A tyrosine near the end of a helix is the only aromatic residue in this site on YscG, a type 3 secretion system chaperone from Yersinia enterocolitica. Just beyond it, leucines and glycines form a turn into the next helix.

Target sequence: MKYKLNVLLAEIALIGTGNHCHEEANCIAEWLHLKGEEEAVQLIQLSSLMNRGDYASALQQGNKSTYPDLEPWLALCEYRLGLGNALESRLNRLATSQDPRIQTFVNGMKEQLKT

Starting antibody Fv: VH: EVQLVQSGAEVKKPGSSVKVSCKASGGIFRDYAISWVRQAPGQGLEWMGVILPGHDLTDYAQKFQGRVTITADESTSTAYMELSSLRSEDTAVYYCARRPLNSEDLYFDYWGQGTLVTVSS VL: NFMLTQPHSVSESPGKTVTISCTRSSGSISSKLLQWYQQRPGSAPTTVIYRANERFSGVPDRFSGSIDSSSNSASLTISGLKTEDEADYYCQSFDGGTRYWVFGGGTKLTVL

Predicted structure:
Amino acid sequence: MKYKLNVLLAEIALIGTGNHCHEEANCIAEWLHLKGEEEAVQLIQLSSLMNRGDYASALQQGNKSTYPDLEPWLALCEYRLGLGNALESRLNRLATSQDPRIQTFVNGMKEQLKT
Amino acid sequence: EVQLVQSGAEVKKPGSSVKVSCKASGGIFRDYAISWVRQAPGQGLEWMGVILPGHDLTDYAQKFQGRVTITADESTSTAYMELSSLRSEDTAVYYCARRPLNSEDLYFDYWGQGTLVTVSS
Amino acid sequence: NFMLTQPHSVSESPGKTVTISCTRSSGSISSKLLQWYQQRPGSAPTTVIYRANERFSGVPDRFSGSIDSSSNSASLTISGLKTEDEADYYCQSFDGGTRYWVFGGGTKLTVL
């Protein structure tokens, strides 16, 4: 099915960004863009930038989007960049999320910040 | 050579605003964060905020939130700090300082020469 | 939130050794996040030590830094004191909780 193929391609692209296959992942992202899968495109691009150490570009790009699933990635960028007030503001907003994955992330990040 | 050159001293009246510039040379401007740190006469250093110039990202110390605005112009490799609603307590030397973005090291490597801002009636 | 406490002043004779302390009020002091800056009279600060014990480019090896976990403090040690070492010295750390910069109150070093 068309839906299942797009999900599989996004997962393969994300794996590629973690294994130095950034050009290949970008090709998949371009295909997904033509299919209108913009959240997956954004996630692949963020993952690629972050795995190359470019947290500032990742955060700048991600802040333009409204996709809730990107929020933990953006918090990690703020942490890596030393943007403490921005990170605190984001974590406080995310603390009210109904998504248990977001709650787990917020609790883990707050524990990390105690040190 | 790495250089941060700041604008000249300013005398301001209470209630006005001041805008201090910091022109960076040496290296790629967007590879560095630019922070602003002030020092009142006879006092220590106080961090005010930061900009990531090529990425339009800023962060401000709580004390200055709402009064400080930090901006940058990549085309001139210049950062700016504007402080509004000036009081006599804002009399200080204002420094810019830079930090590499692609490092886990969170220290300032180079500082500007400082800009004296005097707030008096 | 934490504070970095330094002695207000220290003094010592040329050729001798001085140690400037920097004590963190709460939470554990971190070697990865502790810096020392020098500010000579009328000048901007310059970087001396980062990561508690790494000398910045051009800094003489008579400057050294250390951490003492038992007293939750860092130290800047200057051996073979010279008159040009007369300056204010600031420790600085990044606050892991609020994620912004904390400076010590500064120590005035007088070389007599």

Every structure and outcome described here came from prediction, and none was measured. Numbering is sequential along each chain. Binder residues carry VH or VL, and unprefixed residues belong to the target. Each trial was made from, and compared with, the best design so far, called the baseline.

The first trial, VL R99N in CDR-L3, left predicted binding about the same. The arginine had lain against Tyr79, Gly84 and Leu113 and hydrogen-bonded to the Tyr79 backbone, whereas asparagine found no lasting partner. New bonds from VL Arg24 and VL Tyr100 to the target backbone may have compensated. The edit was not kept.

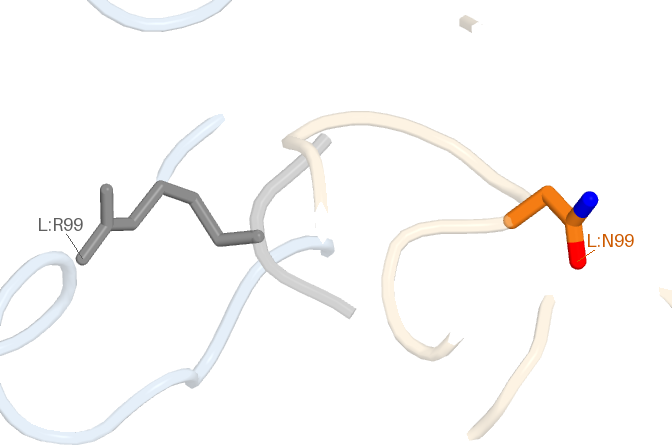
VL R99N, with the old binder laid onto the new pose, the old side chain gray and the new orange; target residues, blue in close-ups, are here too distant to be drawn. Throughout, dashed lines are the polar contacts of just the one model drawn; the discussion ignores those that don't recur across predictions.

VH L57V/S103T with VL F94L was predicted to weaken binding slightly. In CDR-H2, VH residue 57 shifted from Leu59 to Leu83, and VH His55 lost its backbone bond with Gln60. VL Leu94 only grazed Gly82, where phenylalanine had rested. VH Thr103 gained a backbone bond with Gly53, but the separate effects could not be resolved.

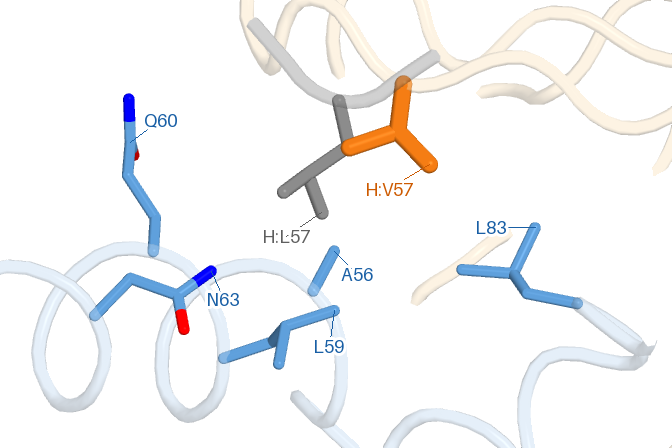
VH L57V with target Ala56, Leu59, Gln60, Asn63 and Leu83.

Pairing VH L57F with VL G96I greatly weakened predicted binding. VH Leu57 had sat against Leu59, and VL Gly96 had just reached Leu113. The edited Fv could not be placed reliably, so crowding by either larger side chain was only a possible explanation.

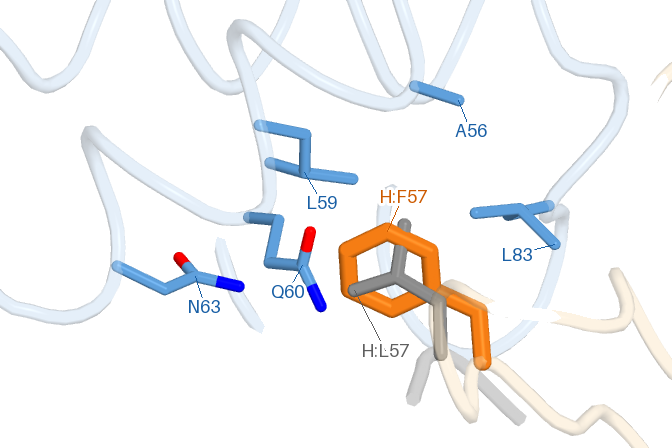
VH L57F with target Ala56, Leu59, Gln60, Asn63 and Leu83.

The CDR-H2 edits VH L52M/H55T/D56L were predicted to weaken binding sharply. In the baseline, VH Leu52 met Leu81, while VH His55 covered Ala56, Ser57 and Gln60 and hydrogen-bonded to Ser57. VH Asp56 only brushed Gln60. No dependable complex emerged, and no single edit could be blamed.

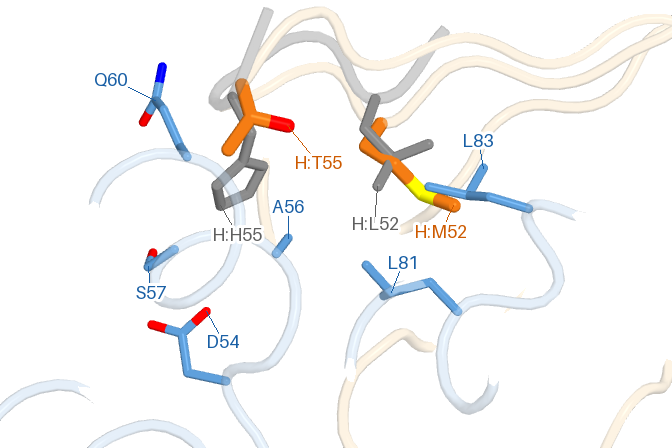
VH L52M/H55T with target Asp54, Ala56, Ser57, Gln60, Leu81 and Leu83.

With VH L57V/N102L, predicted binding hardly moved, and the baseline stood. Valine preserved the contact with Leu59, suggesting that a smaller aliphatic side chain could serve there. In CDR-H3, VH Leu102 settled against Asp54, where asparagine had only grazed Gly53, while the salt bridge from VH Glu104 to Arg80 disappeared.

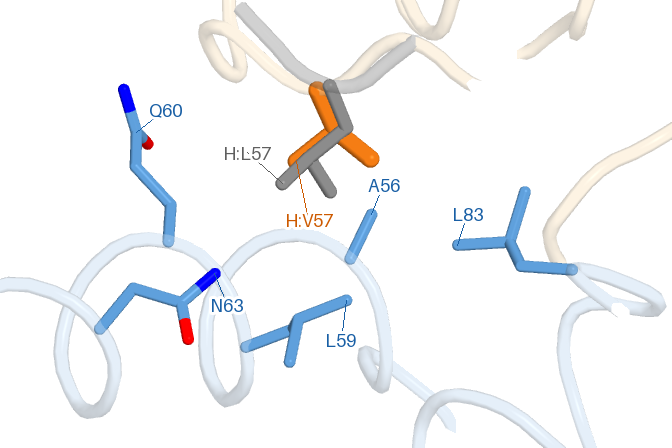
VH L57V with target Ala56, Leu59, Gln60, Asn63 and Leu83.

The next trial combined VH L52W/R99V with VL T98H and was predicted to weaken binding. Both VH positions had engaged Leu81, the leucine by nonpolar contact and the arginine by a hydrogen bond to its backbone. VL Thr98 had been at the margin of Gly84. Disruption around Leu81 was plausible, but the new binding mode was too uncertain to confirm it.

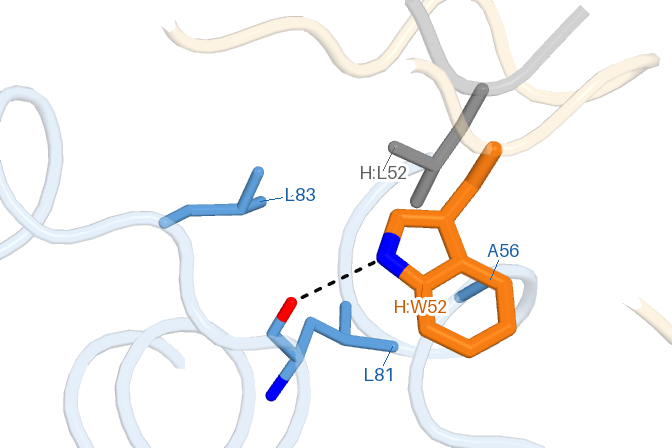
VH L52W with target Ala56, Leu81 and Leu83.

VL T98G, in CDR-L3, was predicted to strengthen binding greatly and became the baseline. The contacts explained little: threonine had skimmed Gly84, and glycine skimmed Gly82 and Gly84. Elsewhere, VH Asp59 gained a hydrogen bond to Asn85, and VL Phe94 left Gly82. Removing a β-branched side chain may have let the loop fit the target's turn with less strain.

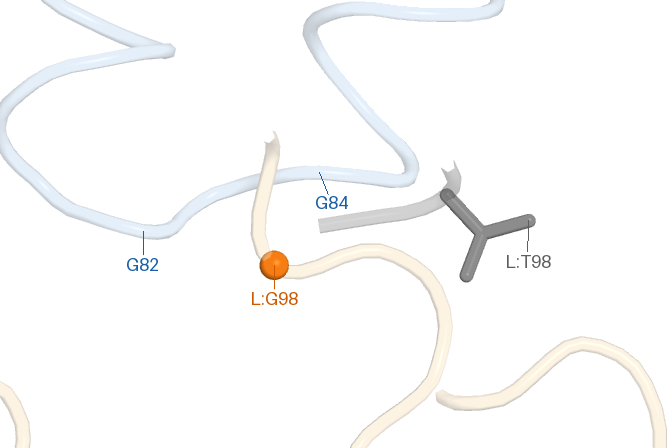
VL T98G with target Gly82 and Gly84, the old binder laid onto the new pose.

VH H55Y/L106F made no appreciable difference to predicted binding and was set aside. Tyrosine covered Ala56, Ser57 and Gln60 as histidine had, but without the hydrogen bond to Ser57. In CDR-H3, phenylalanine lay against Arg80 and Leu81, replacing the leucine's contact with Gly82.

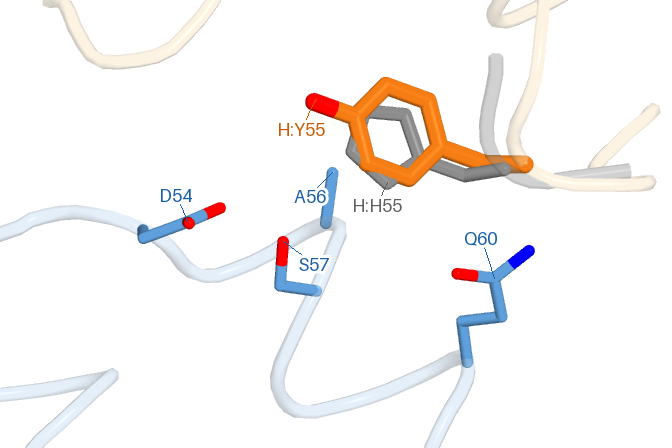
VH H55Y with target Asp54, Ala56, Ser57 and Gln60.

Tried alone, VH H55Y also left predicted binding level and was not kept. The Ser57 bond was again lost, while backbone bonds appeared, including one between VH Gly54 and Gln60. Either aromatic ring seemed able to cover this stretch of helix.

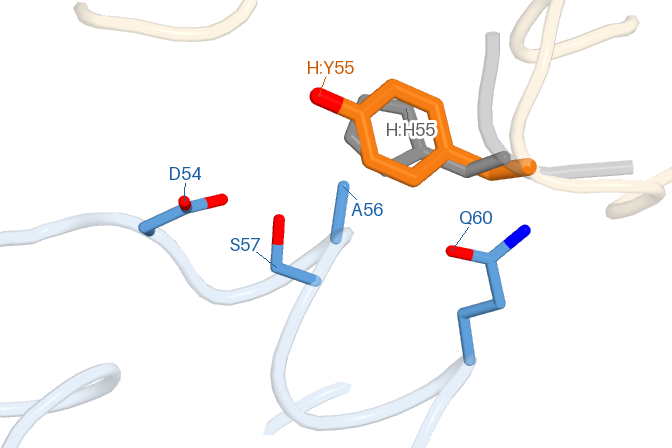
VH H55Y beside target Asp54, Ala56, Ser57 and Gln60.

For VH L106Q, the prediction was weaker binding. Leucine had rested on Gly82, whereas glutamine made only glancing contact with Tyr79, Arg80 and Gly82. The recently gained bond from VH Asp59 to Asn85 was also lost. A polar amide without a hydrogen-bond partner was probably a poor replacement for nonpolar cover over the turn.

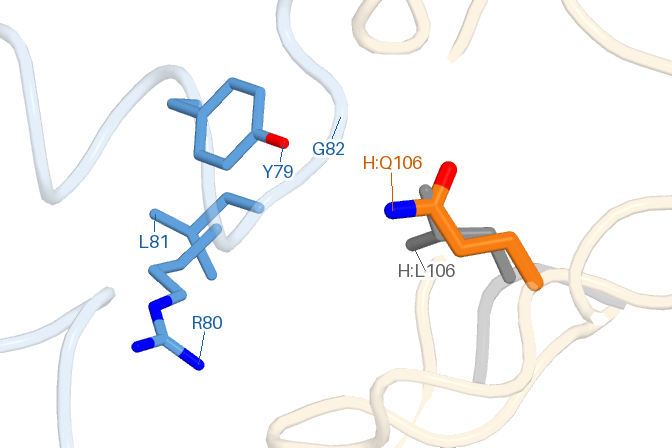
VH L106Q with target Tyr79, Arg80, Leu81 and Gly82.

VH H55Y together with VL F94S/G96D was predicted to strengthen binding, and all three edits entered the baseline. Where glycine had scarcely reached the target, VL Asp96 lay against Tyr79 and hydrogen-bonded to it and to Gln112. A carboxylate suits the hydroxyl and amide donors of those residues. VL Gly98 and VL Arg99 added backbone bonds with Gly84 and Asn85, respectively. VL residue 94 had no stable contact before or after, and VH H55Y alone had been neutral, so the aspartate was the likeliest contributor, though it was not isolated.

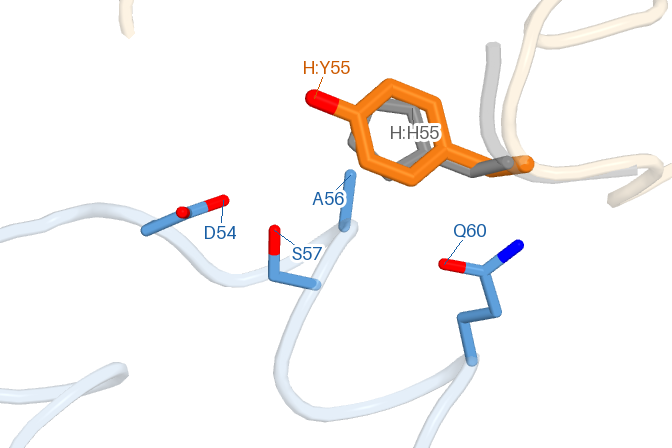
VH H55Y with target Asp54, Ala56, Ser57 and Gln60.

Predicted binding weakened with VH Y55H/L57V plus VL D96G. Histidine recovered its bond to Ser57, and valine touched Leu59 and Leu83, but glycine gave up the bonds to Tyr79 and Gln112. Because these VH substitutions had seemed to matter little earlier, the result pointed indirectly to VL Asp96.

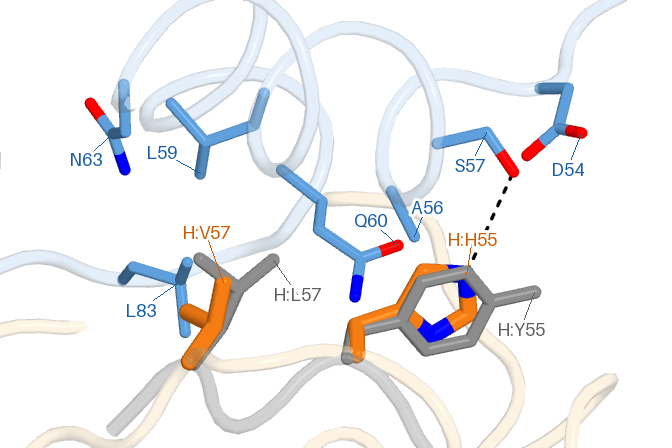
VH Y55H/L57V with target Asp54, Ala56, Ser57, Leu59, Gln60, Asn63 and Leu83.

VH L106F with VL E54K was predicted to strengthen binding slightly, and both edits were carried forward. The leucine by now only grazed Gly82, whereas the larger ring lay across Leu81 and Gly82. VL residue 54, in CDR-L2, had no persistent contact with either charge. Better coverage of the turn was the simpler explanation, although a longer-range electrostatic effect remained possible.

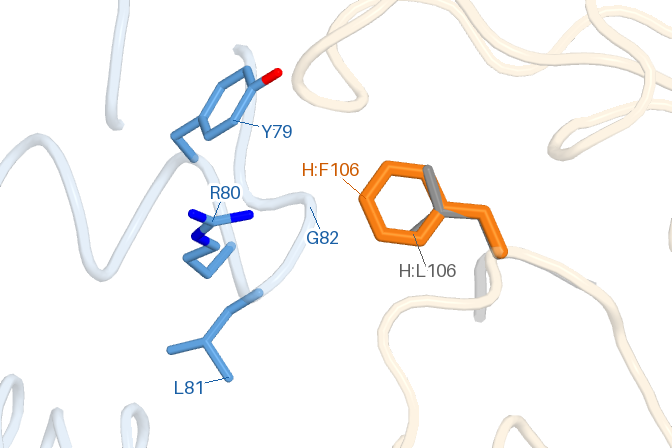
VH L106F with target Tyr79, Arg80, Leu81 and Gly82.

After VL G27Q/G97F/G98R, predicted binding was essentially unchanged, as was the baseline. VL Phe97 reached Leu87, Leu91, Lys110 and Leu113 but lost the glycine's backbone bond with Gly84. VL Arg98 retained its own bond with Gly84 and hydrogen-bonded to Tyr79, which VL Asp96 released. VL Gln27, in CDR-L1, made no stable contact. The added contacts appeared to be traded for existing ones.

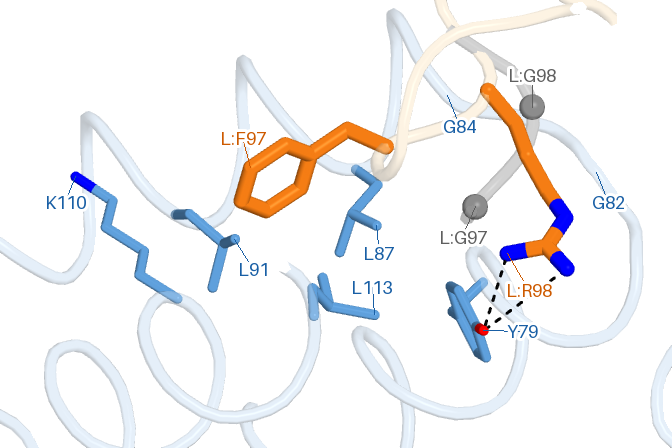
VL G97F/G98R with target Tyr79, Gly82, Gly84, Leu87, Leu91, Lys110 and Leu113.

VH L52P/Y55T was predicted to weaken binding severely. The edits removed the leucine that met Leu81 and the ring over Ala56, Ser57 and Gln60, and no reliable placement was found. Proline may also have distorted CDR-H2, but the two effects could not be separated.

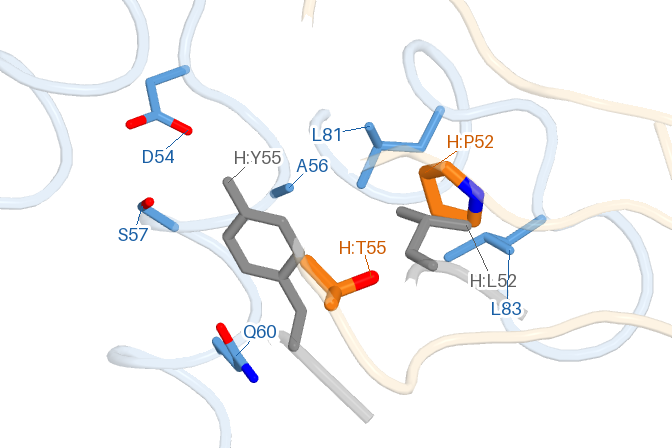
VH L52P/Y55T with target Asp54, Ala56, Ser57, Gln60, Leu81 and Leu83.

The single edit VL G97S neither strengthened nor weakened predicted binding appreciably and was not adopted. Serine kept the backbone bond with Gly84 and added contact with Tyr79. VL Asp96 lost its hydrogen bonds to Tyr79 and Gln112, suggesting that nearby contacts could offset them.

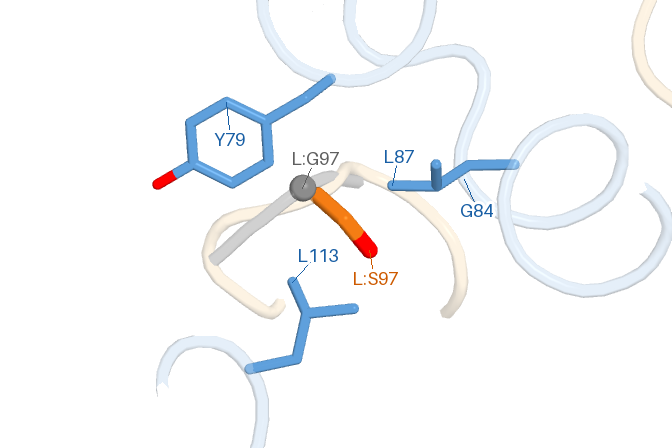
VL G97S with target Tyr79, Gly84, Leu87 and Leu113.

VL D96F probably weakened predicted binding. Unable to reproduce the aspartate's hydrogen bonds, phenylalanine left Tyr79 and Gln112 for the terminal Thr115. The backbone bond between VL Gly98 and Gly84 also went, so the aspartate may have helped to position the loop.

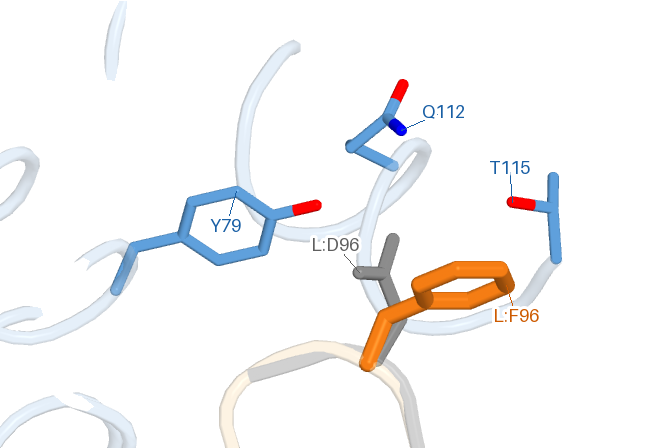
VL D96F with target Tyr79, Gln112 and Thr115.

From VL G98P/R99V came a large predicted weakening of binding. Proline, which has no backbone NH, touched Tyr79 and Gly82 but lost the bond with Gly84. Valine still met Gly84, without the arginine's salt bridge to Glu88 or its backbone bond with Asn85. VH Phe106 also came away from the turn. A stiffer loop, the lost charge or both could have been responsible.

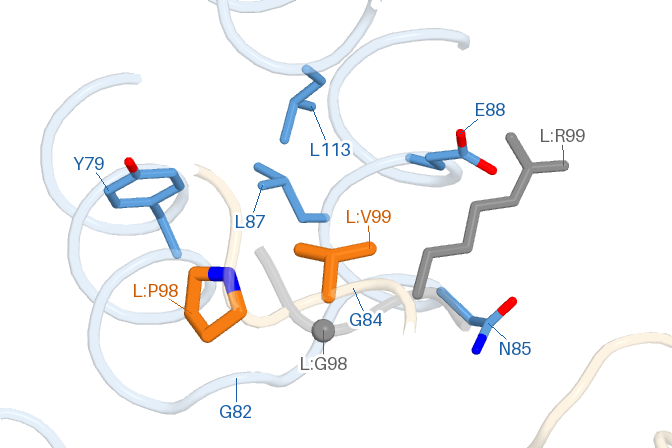
VL G98P/R99V with target Tyr79, Gly82, Gly84, Asn85, Leu87, Glu88 and Leu113.

The reversion VH F106L was predicted, with some doubt, to weaken binding. Leucine held on to Gly82 but not Leu81, and CDR-H2 lost its backbone bonds with Gln60. Since VL Lys54 was still present, this tentatively supported a benefit from the ring in this background.

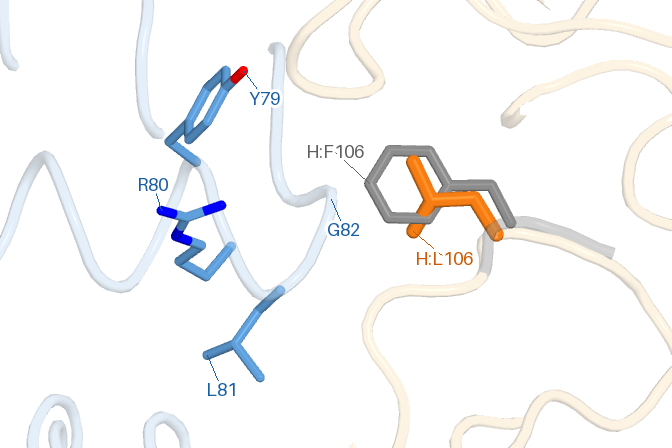
VH F106L with target Tyr79, Arg80, Leu81 and Gly82.

The best design overall carried VH H55Y/L106F and VL E54K/F94S/G96D/T98G. It was predicted to bind far more strongly than the starting Fv, with a confidently modelled interface.

Final sequence: VH: EVQLVQSGAEVKKPGSSVKVSCKASGGIFRDYAISWVRQAPGQGLEWMGVILPGYDLTDYAQKFQGRVTITADESTSTAYMELSSLRSEDTAVYYCARRPLNSEDFYFDYWGQGTLVTVSS VL: NFMLTQPHSVSESPGKTVTISCTRSSGSISSKLLQWYQQRPGSAPTTVIYRANKRFSGVPDRFSGSIDSSSNSASLTISGLKTEDEADYYCQSSDDGGRYWVFGGGTKLTVL

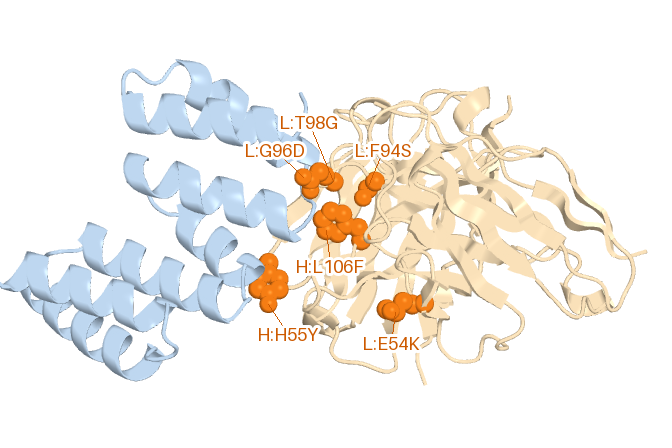
The whole final complex, with the target pale blue, the binder pale orange and side chains that differ from the start as orange spheres.

Overall, the predictions favored a binder that fitted closely around the turn after Tyr79 and bonded to the exposed backbone there. In CDR-L3, the clearest gain came from glycine in place of threonine at VL 98, although arginine was tolerated alongside other edits. Aspartate appeared preferable at VL 96, facing Tyr79 and Gln112, while enlarging VL Gly97 brought no net benefit. VL Arg99 paired with Glu88 in the final complex, though it had been replaceable at the start.

On the VH side, the predictions favored leucine at 52 against Leu81, histidine or tyrosine at 55, leucine or valine at 57, and a nonpolar residue, probably best phenylalanine, at 106. VH Asp59 and VH Tyr60, never edited, bonded around Asn85, and VH Arg99 held the Leu81 backbone. The predictions argued against glutamine at VH 106 and probably phenylalanine at VL 96. They also disfavored replacing VH Leu52 together with the VH 55 ring or VH Arg99, adding hydrophobic bulk at both VH 57 and VL 96, and combining proline at VL 98 with valine at VL 99, although those warnings rested on grouped edits.